# Antibody Fv design against the yeast PI-PLC X-box domain

A loop phenylalanine, surrounded by side chains from both antibody chains, marks this site on the PI-PLC X-box domain of Saccharomyces cerevisiae 1-phosphatidylinositol 4,5-bisphosphate phosphodiesterase 1. However plausible they seem, the structures and binding effects described here are computed predictions, not measurements.

Target sequence: YSKPLNHYFIASSHNTYLLGKQIAETPSVEGYIQVLQQGCRCVEIDIWDGENGPVVCHGFLTSAIPLKTVIRVIKKYAFITSPYPLIISLEINCNKDNQKLASLIMREVLAEQLYFVGTRTDKLPSPRELKHKILLKSK

Starting Fv: VH: EVQLVQSGAEVKKPGASVKVSCKASGYISLDDVIHWVRQAPGQGLEWIGGILLKYGATIYRRKFQGRVTMTADTSTSTVYMELSSLRSEDTAVYYCARQYDYYFDYWGQGTLVTVSS VL: DVQVTQSPSSLSASVGDRVTITCRSSQSPLIVNGKSQLSWYLHKPGKAPQLLIYEASSRASGVPDRFSGSGSGTDFTLTISSLQPEDFATYYCMQVTKTSATFGQGTKVEIK

Co-folded model of the target and the binder:
């Protein structure tokens, strides 16, 4: 039983500029590791259709990587330098079937760290209250 | 050294489809992207789209969306471009090209596709 | 849709001349590591296109020093400092976004 990705999206106007001043878009797994080790609190993921599920591409098909691989790396390094929340900014360029698979991947890999917005969309908890949480944002 | 070898010339009727192949050899990675570019007689170069060999991910120029399909056979390092519902305006030399970073460094020899009644 | 316009569409020149070709885009190309993703190609009839310049100003391997590229934003230039007999060809710029590549219409350089 899975919920659509938009049930996890935070409002872009409220907290992303407080938490995610540094948005990193990188062409590789190593790029995500590097920016997270440098203390970045917002990363950008562009999701595209692949033949066997969603992939992350960094523009013009460069460095395409299975989405699951990218999310695993982000989870592993999200809180190495900071306990404060990490924002994943998503650009959705895939079909509805792959959007469902992406939602499943986010839930399975991020698990208890994935912040669920629920019915409260007008105000997020403080950064201290969101320690060790990963928030999704639509671009 | 990378080589891209394309299939031979094709003559087709309007309304038919054509499938052109591009086989890559040498030091090519499954992480590489192959693009297709065409040139109609008396015209400039026109980008059609590209495909990543490893995952079959594609981008198509909007003009060709719905008429073009690109596929890859990773076991033979071969990509295919199929263009359907051919018109006389599709008469062109079709090139495949390898993407390195964000530019095309190696090109196939070209495949002439002629669409005539 | 991205529009890419080269100027001039054609020109006549003599060996030894300095040739300048401009490429203007309706939007900026992708920028990666501070470099505009715009490239220049040489194309002769019956042959495959050949890369000359990448990242706006970087010369591809084996390309003579007389070829140089410059520009930023939406305006880019290819310069041939002293035209040689083998340089008579059609030249194309290509600009790249996250989802597309767009060639200019081409500039034909002919012998005067």
């Amino acid at each position: 039983y899975s919920k659509p990705l938009n049930h996890y999206f935070i409002a872009s106007s409220h907290n992303t500029y407080l938490l995610g001043k540094q948005i990193a878009e990188t062409p590789s797994v190593e790029g995500y590791i590097q920016v997270l080790q440098q203390g970045c609190r917002c990363v950008e993921i562009d999701i595209w259709d692949g033949e066997n599920g969603p992939v992350v591409c960094h523009g013009f098909l460069t460095s395409a990587i299975p989405l699951k691989t990218v999310i695993r790396v982000i989870k592993k390094y999200a809180f190495i330098t900071s306990p404060y929340p990490l924002i994943i900014s998503l650009e959705i360029n895939c079909n509805k079937d792959n959007q469902k698979l992406a939602s499943l991947i986010m839930r399975e890999v991020l698990a208890e760290q994935l912040y669920f917005v629920g019915t409260r969309t007008d105000k997020l908890p403080s950064p201290r209250e969101l320690k060790h949480k990963i928030l999704l944002k639509s671009k | 050294e990378v080589q891209l070898v394309q299939s031979g010339a094709e003559v087709k009727k309007p309304g038919a489809s054509v499938k052109v192949s591009c086989k890559a050899s040498g030091y090519i990675s499954l992480d590489d992207v192959i693009h297709w570019v065409r040139q109609a007689p008396g015209q400039g170069l026109e980008w059609i789209g590209g495909i990543l060999l490893k995952y079959g991910a594609t981008i198509y120029r909007r003009k060709f969306q719905g008429r073009v399909t690109m596929t890859a056979d990773t076991s033979t390092s071969t990509v295919y471009m199929e263009l359907s519902s051919l018109r006389s305006e599709d008469t062109a030399v079709y090139y495949c090209a390898r993407q390195y970073d964000y530019y095309f460094d190696y090109w196939g020899q070209g495949t002439l596709v002629t669409v005539s009644s | 849709d991205v529009q890419v316009t080269q100027s001039p569409s054609s020109l006549s020149a003599s060996v030894g001349d300095r040739v300048t070709i401009t490429c203007r885009s309706s939007q900026s190309p992708l920028i990666v590591n501070g470099k505009s993703q715009l490239s220049w190609y040489l194309h002769k009839p019956g042959k495959a296109p050949q890369l000359l310049i990448y990242e706006a100003s970087s010369r591809a391997s084996g390309v003579p020093d007389r070829f140089s590229g410059s520009g930023s934003g939406t305006d880019f230039t290819l310069t041939i400092s002293s035209l040689q007999p083998e340089d008579f060809a059609t030249y194309y710029c290509m600009q790249v976004t996250k989802t597309s590549a767009t060639f200019g219409q081409g500039t034909k350089v002919e012998i005067k």

Numbering is sequential along each chain and follows no antibody scheme. Antibody residues are labelled heavy or light.

The phenylalanine, target F60, sits among heavy H35, W47, I59, Q99, Y102 and F104 and light V96 and A101. Its neighbor, target L61, meets heavy V33 and I59, while CDR-H2 lies across the strands bearing target W48, V55, A64 and P66. Light K98 forms salt bridges with target E25 and D46. Each candidate is built from and compared with the template, the best design so far.

1. Heavy Y55F, heavy A57V and light P29T together rank higher than the starting Fv and become the template. Heavy F55 keeps the tyrosine's packing against target V55, A64 and P66 and its backbone hydrogen bond to target E51. Where alanine only grazes the surface, heavy V57 rests against target W48 and L61. Light position 29 makes no lasting contact either way, and heavy Y102 loses a hydrogen bond to target T62. The added hydrophobic packing is a plausible source of the gain, but this candidate does not separate the mutations.

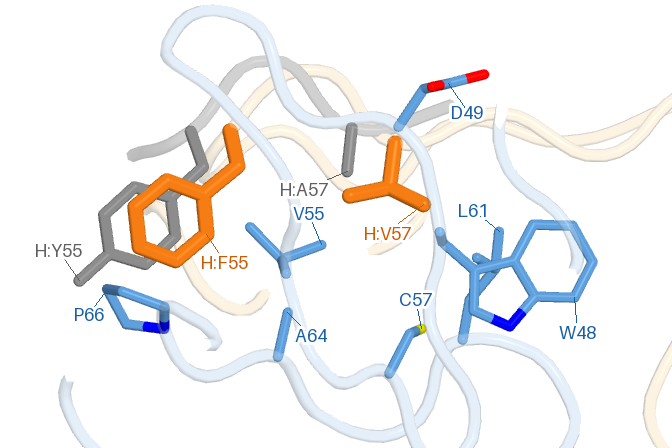
Heavy Y55F and A57V near target W48, V55, L61, A64 and P66, with old side chains in gray, new ones in orange and target residues in blue. Here and below, any dashes link polar atoms that lie close in one sampled model; some don't hold up in repeat predictions, and the text doesn't count them.

2. With heavy L52F, heavy G56H and light S100L, the candidate ranks far worse. In the template, heavy L52 leans on target A64, heavy G56 skims target D49 and E51, and light S100 brushes target F60. The mutant cannot be placed reliably on the target. Every mutation adds bulk at the interface, so crowding is a reasonable guess, though no single position can be blamed.

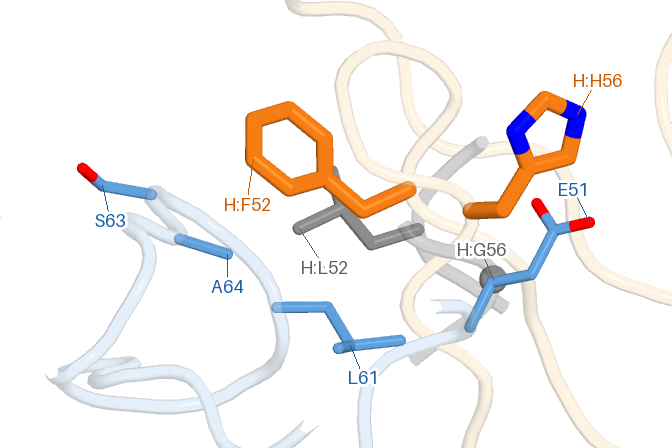
Heavy L52F and G56H with target E51, L61, S63 and A64.

3. Light K98Q is predicted to bind more weakly. Glutamine preserves the main-chain hydrogen bond with target F60 and adds a bond to the backbone of target G59, but gives up the salt bridge to target D46. The positive charge appears to be worth more than any repulsion from nearby target K139, and the template keeps its lysine.

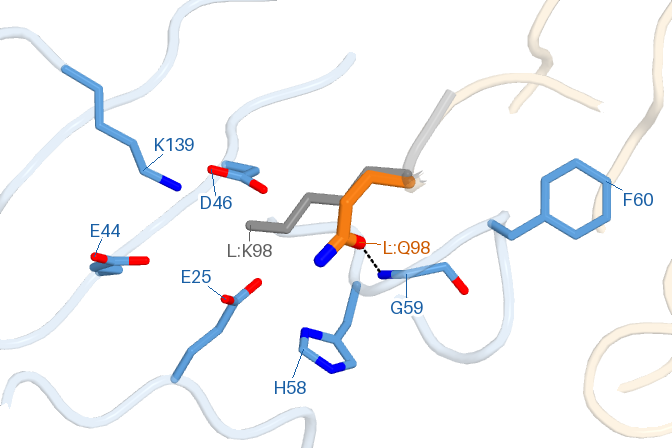
Light K98Q with target E25, D46, G59, F60 and K139.

4. Heavy V57Y sends computed binding sharply down. Valine fits against target W48 and L61, whereas the tyrosine variant yields no dependable model of the complex. The space probably suits a compact branched side chain but cannot hold an aromatic ring.

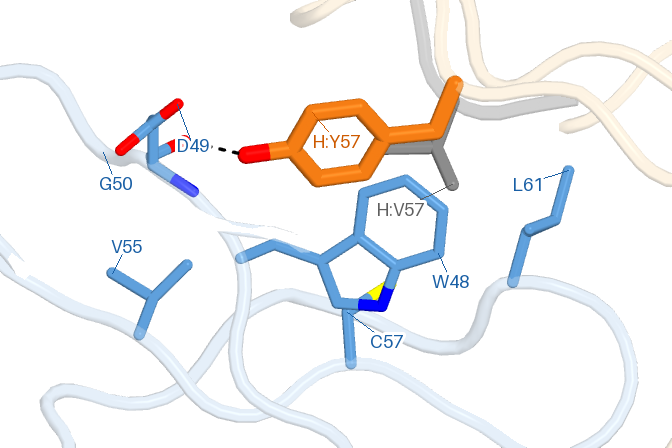
Heavy V57Y near target W48, C57 and L61, with the old binder laid onto the new pose.

5. Heavy F55Y, a return to the starting residue, leaves the ranking about the same. Both rings cover target V55, A64 and P66, and the bond to target E51 uses only backbone atoms. The hydroxyl seems unimportant, which suggests that the gain in candidate 1 comes from elsewhere. Heavy F55 stays in the template.

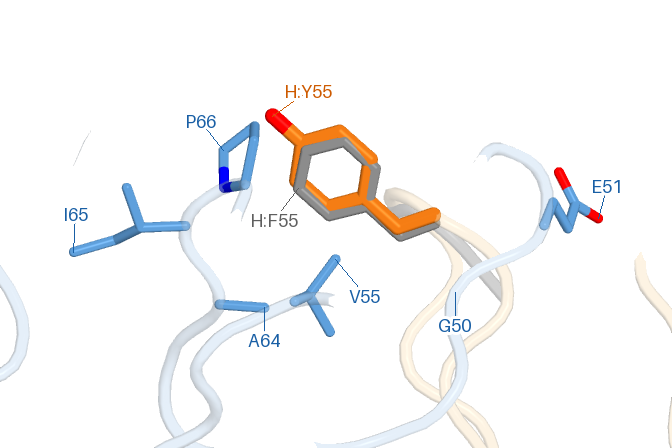
Heavy F55Y with target E51, V55, A64 and P66.

6. The pair heavy V33S and light V32S ranks slightly higher, and both are carried forward. Heavy position 33 trades nonpolar contact with target L61 for a hydrogen bond to that residue's backbone, while light position 32 has no stable contact before or after. A small hydroxyl side chain can satisfy an exposed peptide group in a loop, which may explain the modest gain, although the mutations are not tested apart here.

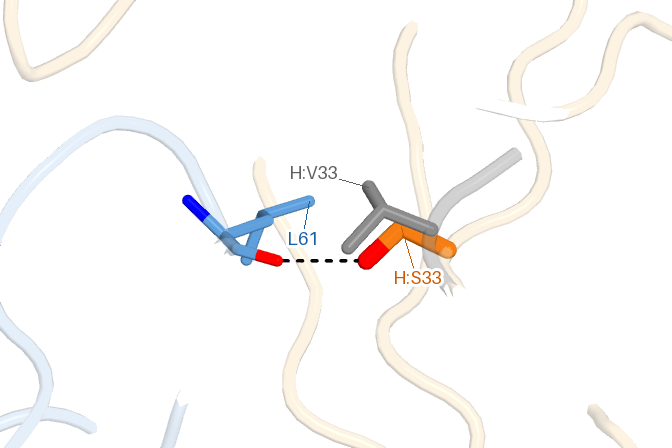
Heavy V33S beside target L61.

7. Combining heavy F55Y with heavy V57A is expected to hurt. The ring at heavy 55 keeps its contacts, but alanine at heavy 57 no longer packs against target W48 and L61, and heavy L52 also loses its contact with target L61. A new backbone hydrogen bond between heavy T58 and target D49 does not compensate. Since heavy F55Y alone is neutral, losing the valine is the likely cost.

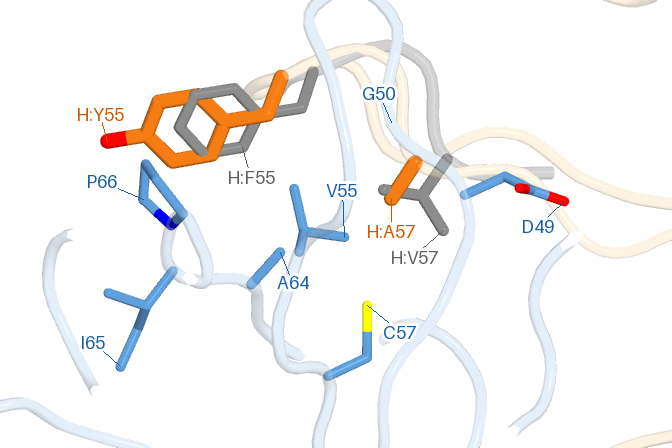
Heavy F55Y and V57A with target D49, V55, C57, A64 and P66.

8. Light V96P makes little difference to computed binding and is not adopted. Proline lies against target F60 as valine does, though heavy W47 loses its contact with that ring. This wall of the pocket seems to accept either small nonpolar residue.

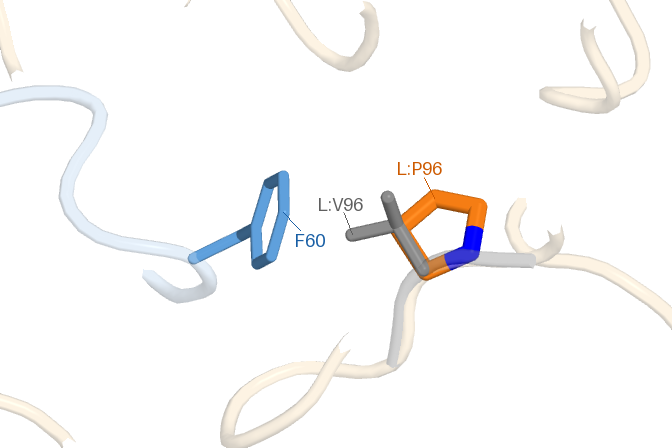
Light V96P beside target F60.

9. A candidate carrying heavy S33A, heavy F55Y and light N33Y ranks lower. Heavy A33 touches target L61 but cannot offer the serine's hydrogen bond, heavy Y55 keeps the usual contacts, and heavy W47 comes away from target F60. Light Y33, unlike the asparagine, reaches target G20 and K21 and hydrogen-bonds to the latter. Heavy D101 now meets target A24, but also lies close to the like-charged target E25. The losses at the center, perhaps with that repulsion, seem to outweigh the new contacts at the rim.

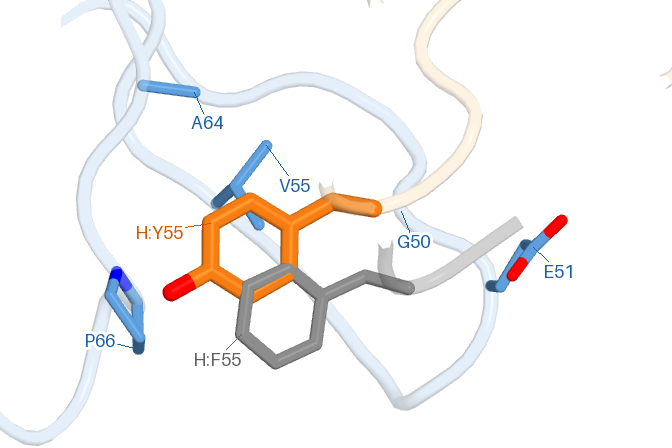
Heavy F55Y near target G50, E51, V55, A64 and P66.

10. Light I31Q ranks about level with the template, which stays unchanged. Neither side chain holds a contact with the target. Elsewhere, heavy Y102 gains a hydrogen bond to target H58 and heavy W47 loses its packing against target F60, with no evident net effect.

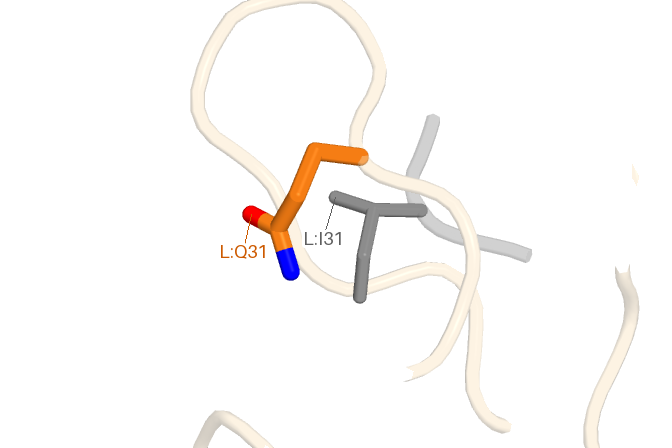
Light I31Q, with no target residue near enough to show.

11. Computed binding goes down with heavy I51W and light I31R. The arginine gives a previously unengaged position a salt bridge to target E25, and heavy Y102 bonds to the same glutamate. Heavy W51, like isoleucine, hardly reaches target L61. Meanwhile heavy F55 loses its packing against target V55 and P66, as does heavy Q99 against target F60. One reading is that the bulky tryptophan shifts CDR-H2 at a cost the salt bridge cannot repay, but neither mutation is isolated.

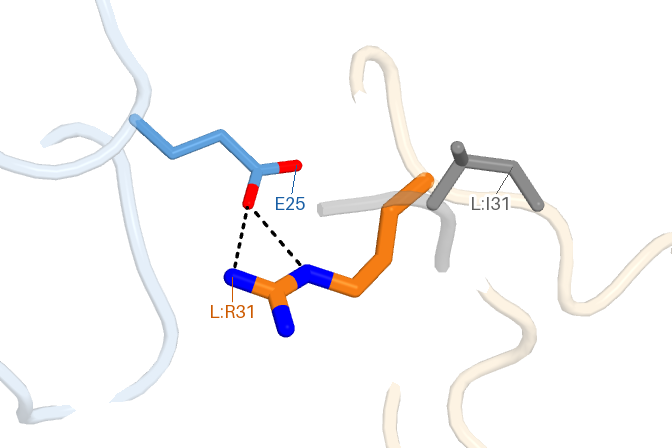
Light I31R beside target E25.

12. Heavy L53M is predicted to bind more tightly and joins the template. Neither leucine nor methionine makes a steady contact with the target, and the one addition is heavy V57 packing against target C57. An indirect adjustment of CDR-H2 is possible, but the contacts do not really explain the gain.

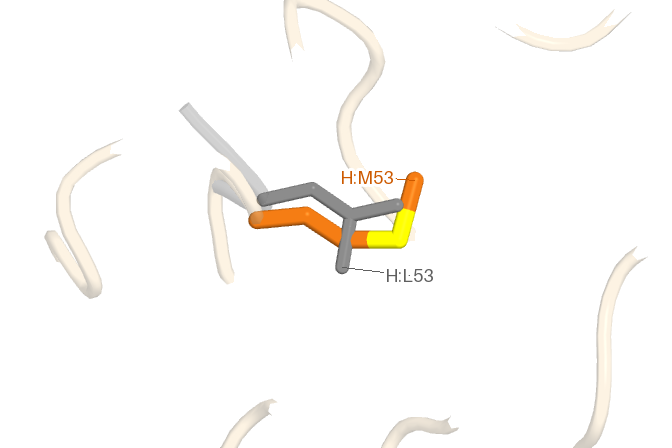
Heavy L53M, with no target residue in drawing range.

13. On this template, heavy F55Y leaves computed binding essentially unchanged and is not kept. The ring still covers target V55, A64 and P66, and the backbone bond to target E51 persists. Heavy Y102 picks up a hydrogen bond to target H58, while heavy V57 loses touch with target C57, which suggests that this contact is not decisive by itself.

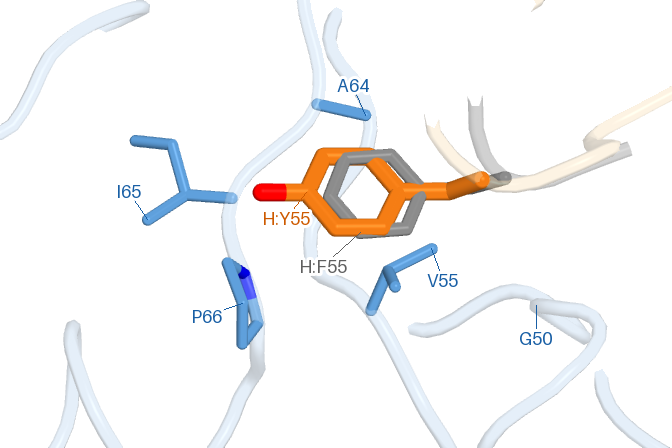
Heavy F55Y with target V55, A64, I65 and P66.

14. Heavy F55Y plus heavy V57A, now alongside heavy M53, ranks far lower. Heavy Y55 behaves as before, but shortening heavy 57 removes its packing against target W48, C57 and L61, and heavy S33 stops packing against target L61. Light S32, N33 and G34 make new contacts with target E25 without rescuing the candidate. Comparison with candidate 13 points to the alanine as the cause.

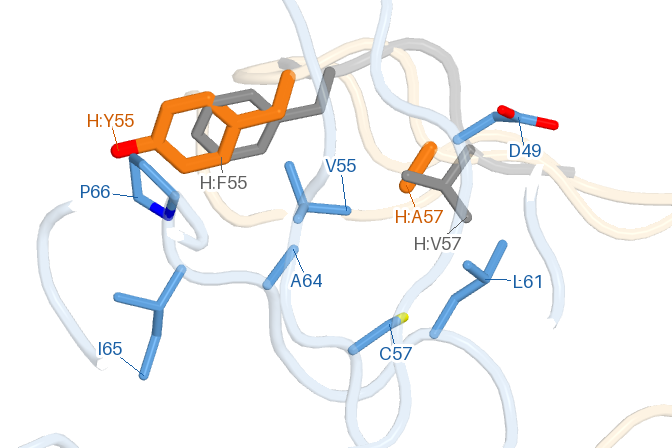
Heavy F55Y and V57A with target V55, C57, L61, A64 and P66.

15. Pairing heavy V57A with light A101G is expected to hurt badly. Heavy A57 again only skims the patch that valine fills, and heavy L52 loses target L61. Glycine at light 101 removes the methyl group that rests against target F60. Both mutations take nonpolar surface from the center of the interface, and the glycine's share of the loss is unknown.

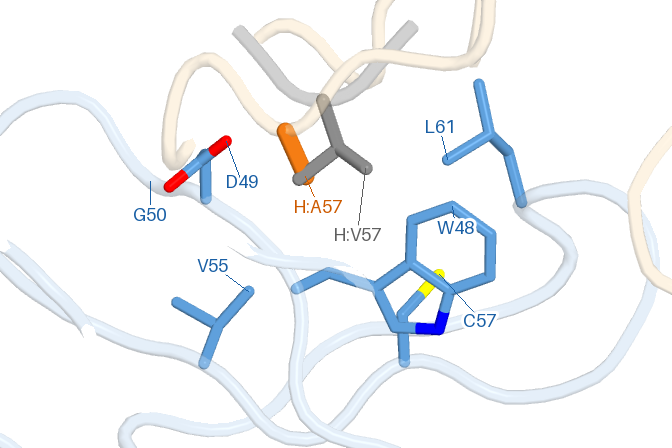
Heavy V57A with target W48, V55, C57 and L61.

16. Heavy S33A on its own ranks slightly worse. Alanine still contacts target L61 but lacks the hydrogen bond to its backbone. Heavy L52 also loses target L61 and S63, and heavy V57 loses target C57. Together with candidate 6, this suggests a small benefit from the serine hydroxyl, which the template retains.

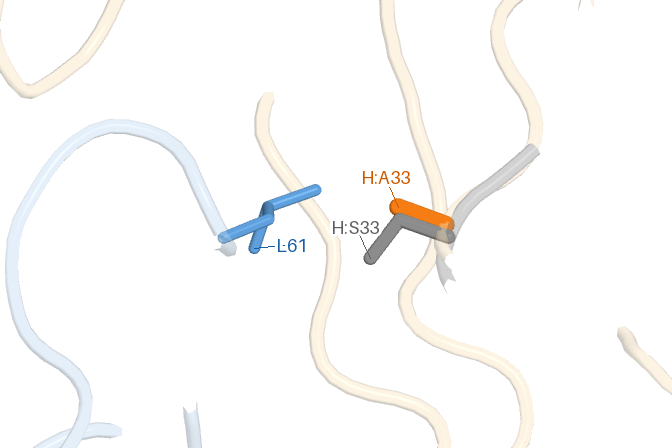
Heavy S33A beside target L61.

17. Light T97D is expected to help slightly and enters the template. Threonine and aspartate both make only glancing contact with target F60. The mutation puts a negative charge next to light K98, but no change in contacts accounts for the gain.

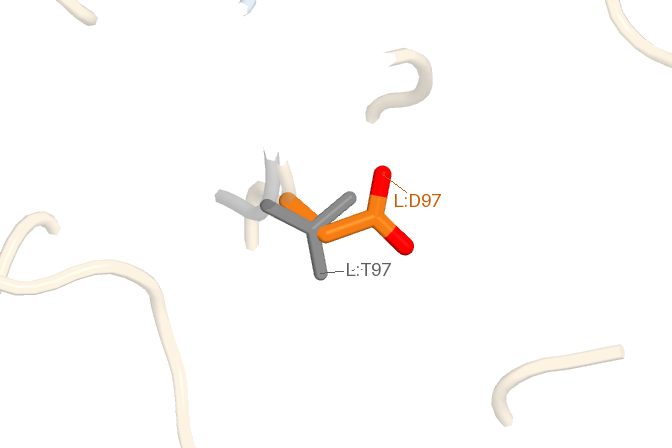
Light T97D, with no target residue close enough to draw.

18. With heavy G50F, computed binding drops steeply, and the template stands. Glycine sits just within reach of target L61, and no trustworthy binding geometry emerges for the mutant. A phenyl ring here probably takes up room needed by the target loop or by neighboring antibody residues.

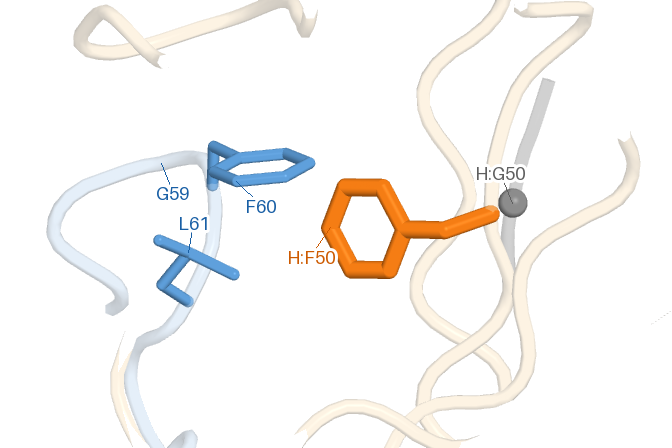
Heavy G50F with target G59, F60 and L61.

The best design overall is candidate 17, which carries heavy V33S, L53M, Y55F and A57V with light P29T, V32S and T97D. It ranks far higher than the starting Fv, and its interface is predicted with moderate confidence.

Final Fv: VH: EVQLVQSGAEVKKPGASVKVSCKASGYISLDDSIHWVRQAPGQGLEWIGGILMKFGVTIYRRKFQGRVTMTADTSTSTVYMELSSLRSEDTAVYYCARQYDYYFDYWGQGTLVTVSS VL: DVQVTQSPSSLSASVGDRVTITCRSSQSTLISNGKSQLSWYLHKPGKAPQLLIYEASSRASGVPDRFSGSGSGTDFTLTISSLQPEDFATYYCMQVDKTSATFGQGTKVEIK

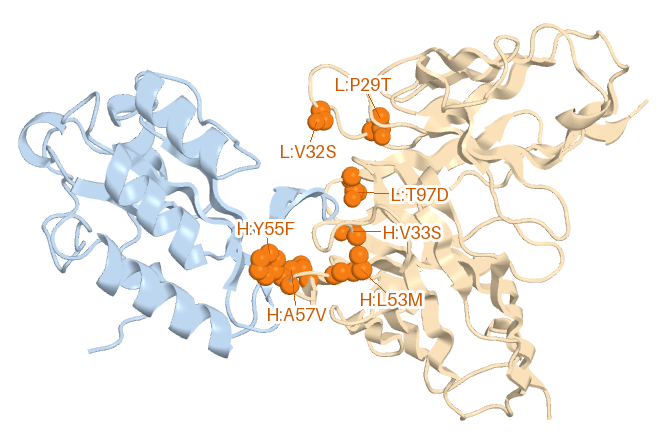
The whole final complex, with the target in pale blue, the binder in pale orange and side chains that differ from the start as orange spheres.

The predictions favor a binder that encloses target F60 and L61 closely and covers the adjoining strands. The pocket for target F60 is largely aromatic and nonpolar, built from heavy H35, W47, I59, Y102 and F104 and small residues at light 96 and 101. Heavy 57 does best with valine against target W48 and L61, as alanine appears too short and tyrosine too large. Heavy 55 can be either phenylalanine or tyrosine over target V55, A64 and P66.

Polar groups are favored where they meet the loop's backbone, as heavy S33 does at target L61 and the unvaried heavy Q99 does at target F60. Light 98 prefers lysine to neutral glutamine near the acidic target E25 and D46. Heavy M53 and, slightly, light D97 are also favored, for reasons the contacts leave open.

The predictions argue against a bulky ring at heavy 50, and against enlarging heavy 52, heavy 56 and light 100 together. They also discourage trading central packing for new CDR-L1 contacts around target K21 and E25, since every candidate that makes this exchange ranks lower.